# An antibody Fv against a bacterial 3-keto-disaccharide hydrolase domain protein

Our target, a bacterial 3-keto-disaccharide hydrolase domain-containing protein: MKKCTQVLCLLLALLPLAVRSQSNGWISLFNGKSLEGWQVGENASSFSVENGTIKVAGPRAHLFYVGPVGEHSFKNFEFKAQVMTTPGSNSGIYFHTQYQPDGWPSYGYEVQVNNSHTDWRRTGSLYAVDDVKEVYVKDNEWYTEHIIVRGKHVTIKINDKTVVDFTEPDAVGSSDAKRKISRGTFALQGHDPKSVVYFKDIYVKPLAD

Our starting antibody Fv: VH: EVKLLESGPGLVQPSQTLSLTCTVSGFSASNYEVSWVRQPPGKGLEWIAAINVVGKKTYNSALKSRLSINRDTSKSQVFLKMNSLQTEDTAIYFCTRDEHKQGIVYWGPGTMVTVSS VL: DIQMTQSPPSLSASLGDKVTITCQASQDISGSLAWYQQKPGKAPRQLIRYADDLDLGTPSRFSGSGSGRDFSFSISNVASEDIASYYCLQLRETPTFGAGTKLEIK

Here is the predicted structure of the unmutated complex.
């Protein structure tokens, strides 16, 4: 009697998180109120929730999705977020990464957020792999960063404009490679104390394998 | 500990091909961009080539026709070849690692290459 | 290719002086510039990234400034351990170094 009741209650407590907001296969990763489902590696004070947004401001830090959607492991997917940069700011969105307690995430790829920072690799770059030199959006204005990963293909769109269309070479498949297409979670970057960036409306759409 | 160690022939004759090896440890060459920088005796630094995490190659435009960079990540090695050597190619050759969002931070000790008949 | 014009080619300073080294890019590089110190017989060491951001372990008496095409590097309160050659490096595209500045203590 007790074991059956406890197992049922535990299963019911998990269900609400799995059925969070959906629209046409899009599932929300951010509730607008808290960092529930997210975990900061180092310098946790760099991330906060402000007026329905995740604000990053402070020393280097990364905020990893560790919630129940897709068991925080995504292979083929679409991801999108609304992003707003302040002047001089650098940030990024990682995919196929994993929780890491400090440093720059070593796993996966980074999709750049940078409209006026001193780093020349601009918003939408697949960072240091297939970089964008042009600036398509302005500081202090919300834009959509949209990442599409299917098989060995990465497509990155900024306000529906394709800025990266990358196919990973077969040679990247070594067993010790960490900068590769595989599966994993997402992370949001806090780059440095001069960089202030906001994220909202964060969604994932898992795609069939 | 991150380390890069260059090795090469030391003395080479003009018109021959230079082959240099960078052996890396403490990291995988699959995960970082590795570059070559040279310095002629008493002169400044010259960036010459790089290979990034996905195997994309970039070359100094003045030297490009003579250069080839490759890697064998299973052996933790990055290679530089330079054809048609001239005495002006005499230099210390450094292997370097580009650090994510921080620049070229890790350098090997360099290996001296003398091009002389 | 982007050319970096570094000045002066050499400097002689007394202990405690402030010295300034400049680099000028042939094109706008935003702030994609690093500064390197090379002591005799050693590999270069990066001191500053993004034109003005000190790397971890760089003493605060070192500074950088500039954006666009014109950049400066300064050492306040020069010490004997600062005897070295200094180089700028642009990272906006295919990397290119400045010609270098040799600092000596008189």
């Amino acid at each position: 009697m007790k074991k059956c009741t406890q197992v049922l209650c535990l299963l019911l407590a998990l269900l609400p998180l799995a059925v969070r907001s959906q629209s046409n296969g899009w599932i929300s990763l951010f509730n607008g109120k808290s960092l529930e489902g997210w975990q900061v590696g180092e310098n946790a004070s760099s991330f906060s929730v402000e007026n329905g947004t995740i604000k990053v401001a402070g020393p280097r830090a990364h905020l990893f999705y560790v919630g129940p959607v897709g068991e925080h492991s995504f292979k083929n997917f679409e991801f999108k977020a609304q992003v707003m940069t302040t002047p001089g700011s650098n940030s990024g969105i990682y995919f196929h990464t994993q929780y890491q307690p400090d440093g720059w995430p070593s796993y996966g790829y980074e999709v750049q957020v940078n409209n006026s920072h001193t780093d020349w690799r601009r918003t939408g770059s697949l960072y240091a792999v297939d970089d964008v030199k042009e600036v398509y959006v302005k500081d202090n204005e919300w834009y959509t960063e949209h990442i599409i990963v299917r098989g060995k293909h990465v497509t990155i769109k900024i306000n529906d404009k394709t800025v990266v269309d990358f196919t990973e070479p077969d040679a990247v498949g070594s067993s010790d490679a960490k900068r590769k297409i595989s599966r994993g979670t997402f992370a949001l970057q806090g780059h440095d104390p001069k960089s202030v960036v906001y994220f909202k409306d964060i969604y994932v759409k898992p795609l069939a394998d | 500990e991150v380390k890069l160690l260059e090795s090469g022939p030391g003395l080479v004759q003009p018109s021959q091909t230079l082959s240099l090896t960078c052996t890396v440890s403490g990291f995988s060459a699959s995960n970082y961009e590795v570059s070559w920088v040279r310095q002629p005796p008493g002169k400044g630094l010259e960036w010459i080539a790089a290979i990034n995490v996905v195997g994309k190659k970039t070359y100094n435009s003045a030297l490009k026709s003579r250069l080839s960079i490759n890697r064998d990540t299973s052996k933790s090695q990055v290679f530089l070849k330079m054809n048609s050597l001239q005495t002006e190619d005499t230099a210390i050759y450094f292997c370097t690692r580009d650090e994510h969002k921080q620049g070229i931070v890790y350098w090997g000790p360099g290996t001296m290459v003398t091009v002389s008949s | 290719d982007i050319q970096m014009t570094q000045s002066p080619p050499s400097l002689s300073a007394s202990l405690g002086d402030k010295v300034t080294i400049t680099c000028q890019a042939s094109q706008d590089i935003s702030g994609s510039l690093a500064w390197y110190q090379q002591k005799p017989g050693k590999a270069p060491r990066q001191l500053i990234r993004y034109a003005d951001d000190l790397d971890l372990g760089t003493p605060s008496r070192f500074s950088g400034s500039g954006s666009g095409r014109d950049f400066s590097f300064s050492i306040s309160n020069v010490a004997s351990e600062d005897i070295a050659s200094y180089y700028c490096l642009q990272l906006r595209e295919t990397p290119t170094f400045g010609a270098g500045t040799k600092l000596e203590i008189k």

The site was mostly loops, with some strand residues. The heavy chain (HC) met the loop around Asp176, a patch around Val129, and a region around Glu110 and Tyr127. The light chain (LC) lay along His117 to Trp120 and reached Lys133 and Lys194.

Numbering is sequential along each chain, and residues without HC or LC belong to the target. Every structure, and every verdict on binding, came from computation rather than experiment.

## Around the rim of the site

The first trial combined HC N31Y, HC V53A and LC R92F, and predicted affinity fell sharply. HC Asn31 had hydrogen-bonded to the backbone of Asp176, Lys178 and Arg179, HC Val53 had rested against Arg179, and LC Arg92 against Trp120 and Lys133. The variant could not be placed reliably, and we cannot single out a cause.

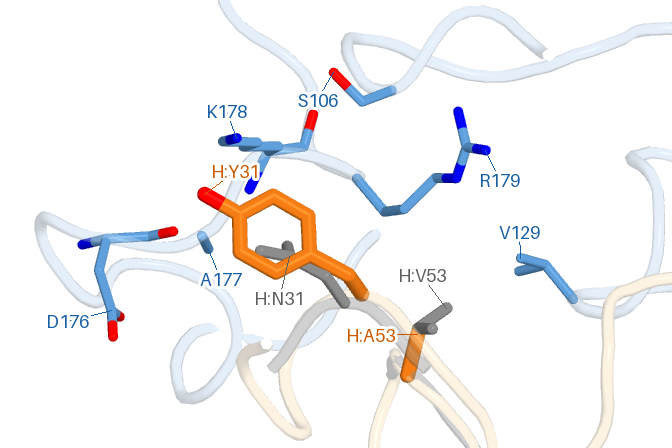
HC N31Y and HC V53A laid onto the earlier pose near Val129 and Asp176 to Arg179, with old side chains gray, new ones orange and target residues blue. Throughout, dashed lines are the polar contacts of just the one model drawn; the text follows the consensus of the predictions, so the two can differ.

With LC Y50R, the antibody was predicted to bind much worse. The tyrosine had lain against His117, Thr118 and Asp119, while the arginine gave no dependable pose. Despite the nearby acid, a flat ring probably suited this surface better than a flexible cation.

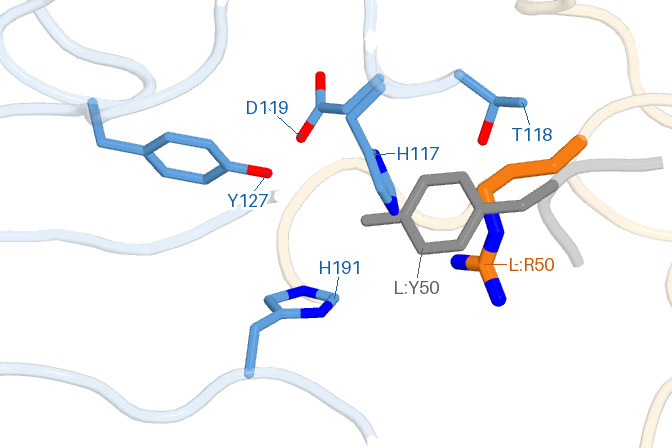
LC Y50R with His117, Thr118 and Asp119.

HC S28G, HC N31T and LC D52T together were expected to make a far weaker binder. HC Gly28 lost the serine's hydrogen bond to Asp176. HC Thr31 touched Ser106 and Lys178 but lacked the asparagine's bonds to the Asp176 and Lys178 backbone. LC Asp52 had only grazed Lys194, so the HC replacements are the likelier explanation.

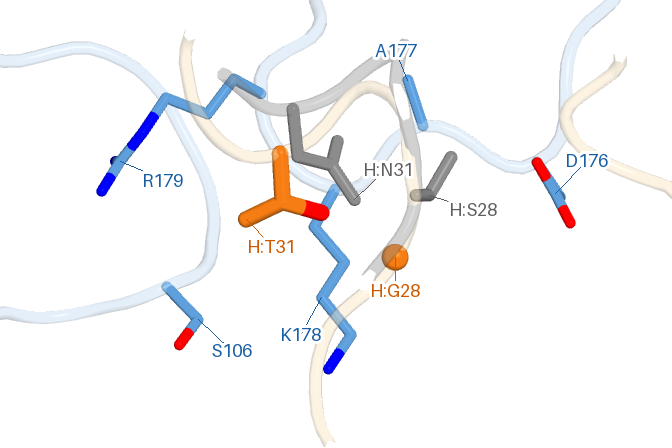
HC N31T and HC S28G with Ser106 and Asp176 to Arg179.

Next came HC V54A, and predicted affinity dropped steeply. The valine had nestled against Val129, Pro169 and Val172. With alanine the pose became uncertain, suggesting that a lone methyl group could not fill this hydrophobic patch.

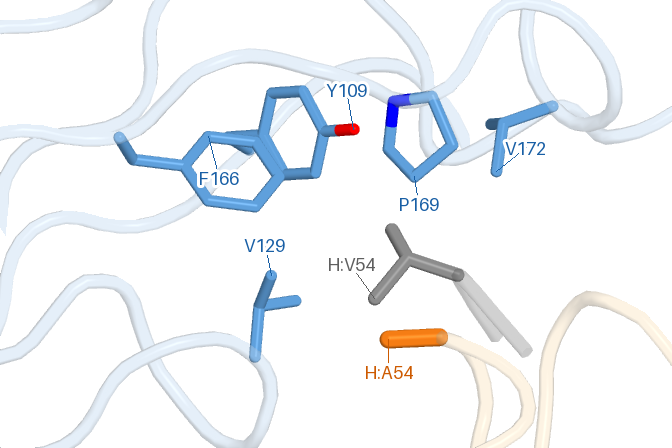
HC V54A with Val129, Pro169 and Val172.

The combination of HC N31F, LC L91T and LC R92K was predicted to bind far worse. HC Phe31 leaned on Ser106, Tyr107 and Lys178, but a phenyl ring cannot reproduce an amide's hydrogen bonds. LC Thr91 lost the backbone bond to Trp120, and LC Lys92 kept Trp120 but left Lys133. Any of these could have contributed.

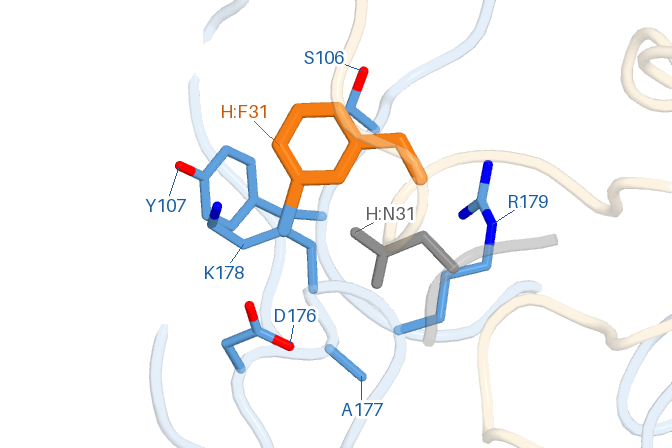
HC N31F with Ser106, Tyr107 and Asp176 to Arg179.

HC N52R was expected to be a much weaker binder. The asparagine had hydrogen-bonded to the Ala128 backbone, and with arginine no credible pose emerged. Presumably the long side chain could not fit where a short amide had reached the main chain.

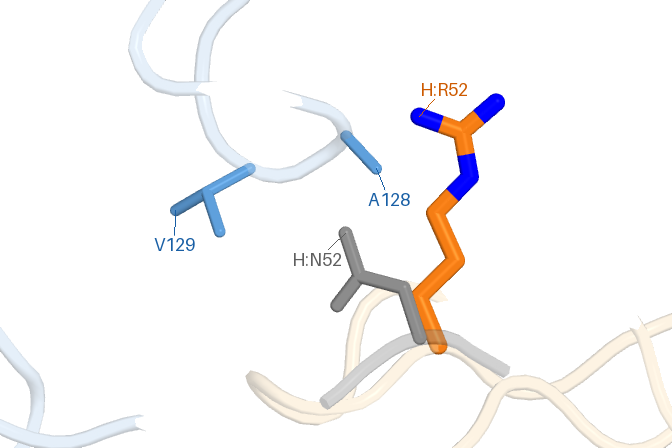
HC N52R with Ala128 and Val129.

After HC S28E, predicted affinity fell. The serine's hydrogen bond to Asp176 gave way to a glancing contact with Lys178, and HC Ser30 and HC Asn31 also lost bonds to this loop. Replacing a hydroxyl donor with an acid beside Asp176 plausibly pushed the loops apart.

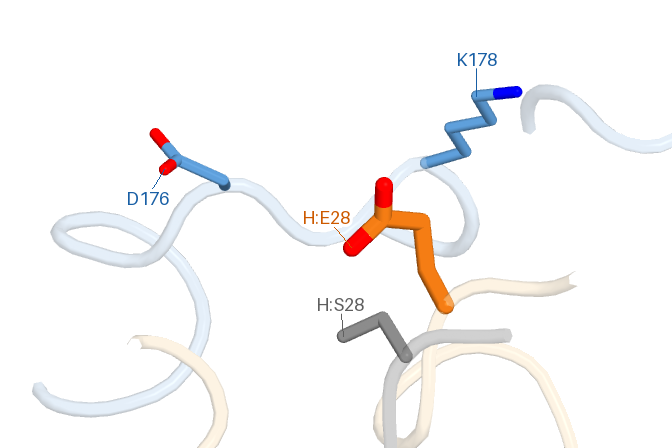
HC S28E with Asp176 and Lys178.

## The light chain beside Trp120

With LC R92Y, predicted affinity rose, and this became the best design so far. Arginine had held its positive charge close to Lys133. Tyrosine still lay against Trp120 and Lys133, probably benefiting from the loss of that repulsion. Its backbone also bonded to Trp120, and LC Gly31 gained a main-chain bond with Thr118.

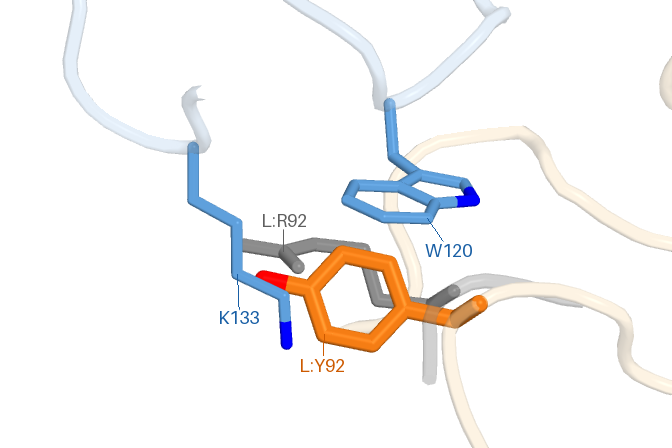
LC R92Y with Trp120 and Lys133.

Adding LC L91E gave a design predicted to bind better, and it too was carried forward. The position made the same backbone bond to Trp120 as before. LC Tyr92 gained a backbone bond to Lys133, while HC Asn31 lost its bond to Arg179. These contacts do not clearly explain the gain.

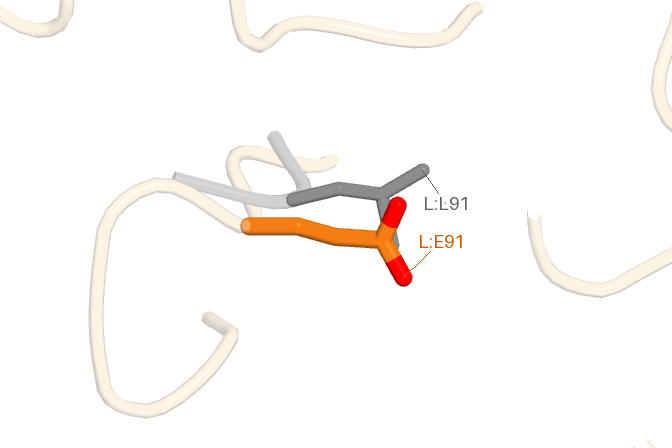
LC L91E, with no target residue close enough to be drawn.

## The heavy chain from Glu110 to Arg179

HC H100L was expected to be a weaker binder than that new best design. Histidine had hydrogen-bonded to Tyr94 and Glu110 while sitting against Trp104 and Tyr127. Leucine, with no polar side-chain atoms to offer, touched only Ala128.

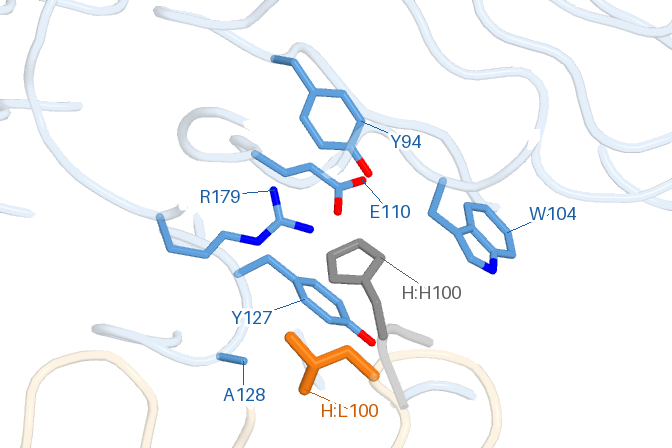
HC H100L with Tyr94, Trp104, Glu110, Tyr127 and Ala128.

Predicted affinity also fell with HC H100M. Methionine reached Tyr127 and Ala128 but made none of the histidine's hydrogen bonds, and neighboring HC Lys101 lost its bonds to Asn90, Ser91 and Gln112. Taken with leucine, this suggests that hydrophobic bulk could not stand in for a polar ring.

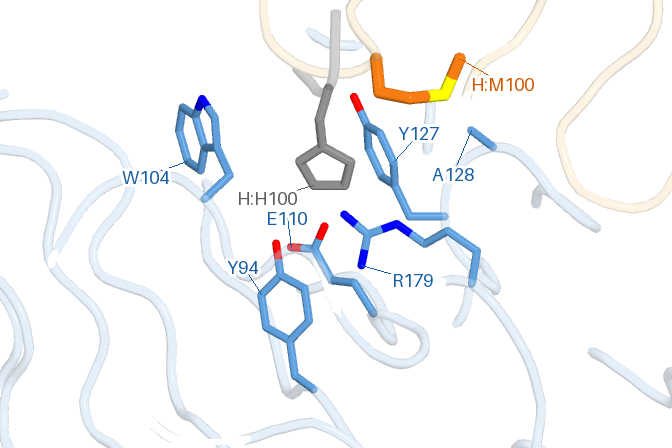
HC H100M with Tyr94, Trp104, Glu110, Tyr127 and Ala128.

The trial of HC N31K produced a far weaker predicted binder. Lysine bonded to Ser106, but gave up the Asp176 and Lys178 backbone and brought its charge near Lys178. Here the position was changed alone, supporting the idea that the asparagine's grip on the backbone mattered in the earlier combinations too.

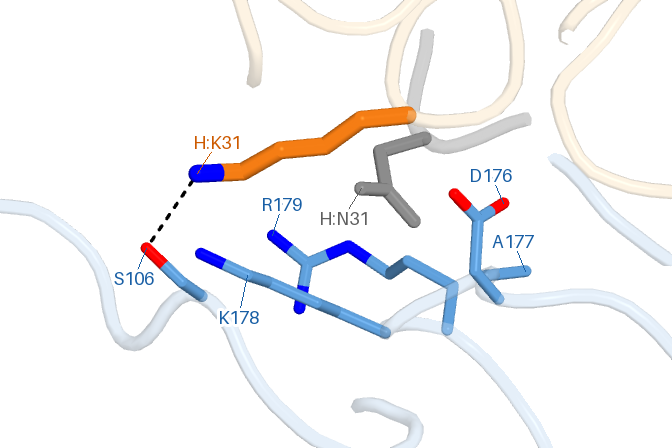
HC N31K with Ser106 and Asp176 to Arg179.

HC N52I was predicted to bind much worse. Isoleucine merely brushed Ala128, without the hydrogen bond, and HC Asn31 and HC Lys101 lost contacts as well. Like the arginine result, this points to a need for a compact polar group.

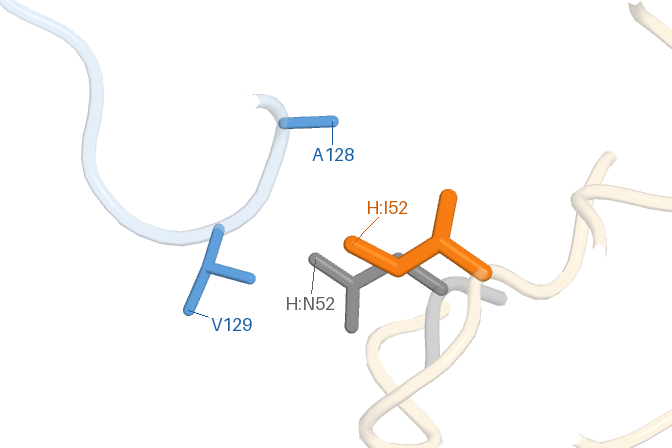
HC N52I with Ala128 and Val129.

HC V54I left predicted affinity essentially unchanged, so valine stayed. In the best design so far, valine touched Tyr109, Val129, Phe166 and Val172. Isoleucine kept these and added Pro169, so the patch apparently tolerated an extra carbon without rewarding it.

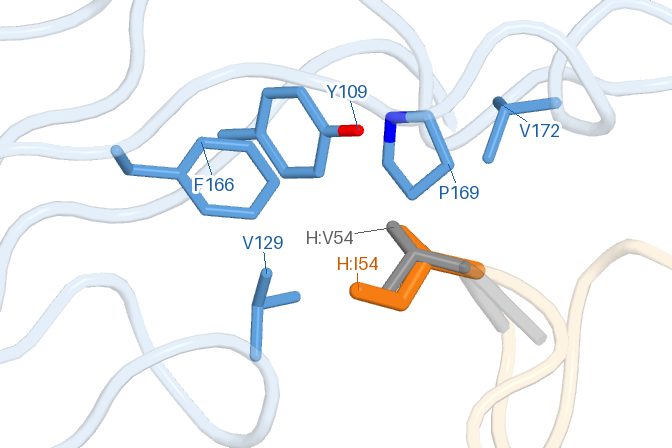
HC V54I with Tyr109, Val129, Phe166, Pro169 and Val172.

When HC V54F, HC I104L and LC Y92R came together, predicted affinity fell a long way. HC Phe54 lost Phe166, and nearby HC Asn52 lost its bond to Ala128. LC Arg92 again put like charge beside Lys133, while HC position 104 made no lasting contact either way. Crowding and repulsion are both plausible, and this trial cannot separate them.

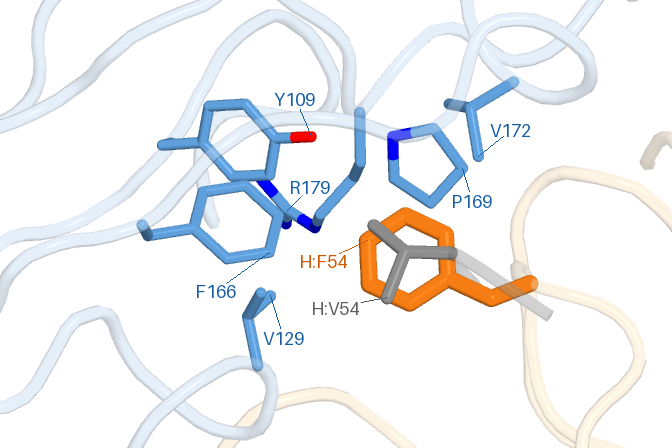
HC V54F with Tyr109, Val129, Phe166, Pro169 and Val172.

## Polar edges of the interface

With LC D53L, the antibody was predicted to bind worse. Aspartate had formed a salt bridge with Lys194, whereas leucine found no stable partner. Losing that charge pair is the simplest explanation.

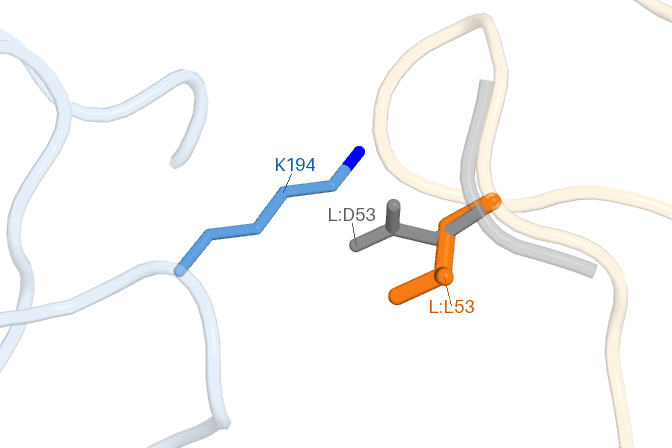
LC D53L with Lys194.

HC Q102E, LC S30V and LC T94S together were expected to make a stronger binder, and they were kept. HC Gln102 had only skimmed Trp104; glutamate rested against it, hydrogen-bonded to it and formed a salt bridge with Arg60. LC Val30 traded the serine's hydrogen bond to Arg122 for contact with Thr118. LC position 94 stayed clear of the target. The salt bridge is an attractive explanation, but none of these replacements was tested alone.

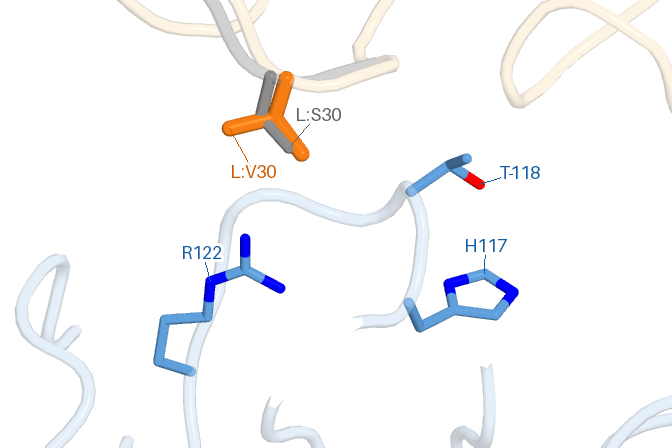
LC S30V with His117, Thr118 and Arg122.

## What this target wants

The best design overall carried HC Q102E with LC S30V, L91E, R92Y and T94S, and was predicted to bind far better than the start.

Its sequence: VH: EVKLLESGPGLVQPSQTLSLTCTVSGFSASNYEVSWVRQPPGKGLEWIAAINVVGKKTYNSALKSRLSINRDTSKSQVFLKMNSLQTEDTAIYFCTRDEHKEGIVYWGPGTMVTVSS VL: DIQMTQSPPSLSASLGDKVTITCQASQDIVGSLAWYQQKPGKAPRQLIRYADDLDLGTPSRFSGSGSGRDFSFSISNVASEDIASYYCLQEYESPTFGAGTKLEIK

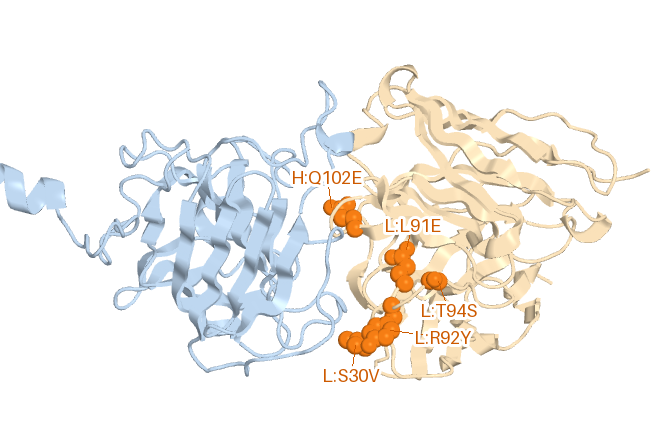
The final complex, target pale blue and binder pale orange, with side chains that differ from the start as orange spheres.

So what do the predictions favor? At the center, they favor a polar ring at HC His100, bonding to Tyr94 and Glu110. Beside it, HC Lys101 paired with Glu110 and bonded to Asn90, Ser91, Gln112 and Gln189, although it was never varied. Exposed target backbone appears to want short amides, HC Asn31 and HC Asn52. Asp176 suits a small hydroxyl at HC position 28, and the Val129 patch suits valine or isoleucine at HC position 54.

On the light chain, the predictions favor tyrosines at positions 50 and 92, against the His117 to Trp120 loop. They also favor acids: LC Asp53 facing Lys194, LC Glu91 for reasons that remain unclear and, more tentatively, HC Glu102 facing Arg60.

They argue against positive charge beside Lys133 or Lys178, an acid beside Asp176, shrinking HC Val54, and exchanging well-placed hydrogen-bonding side chains for longer or greasier ones.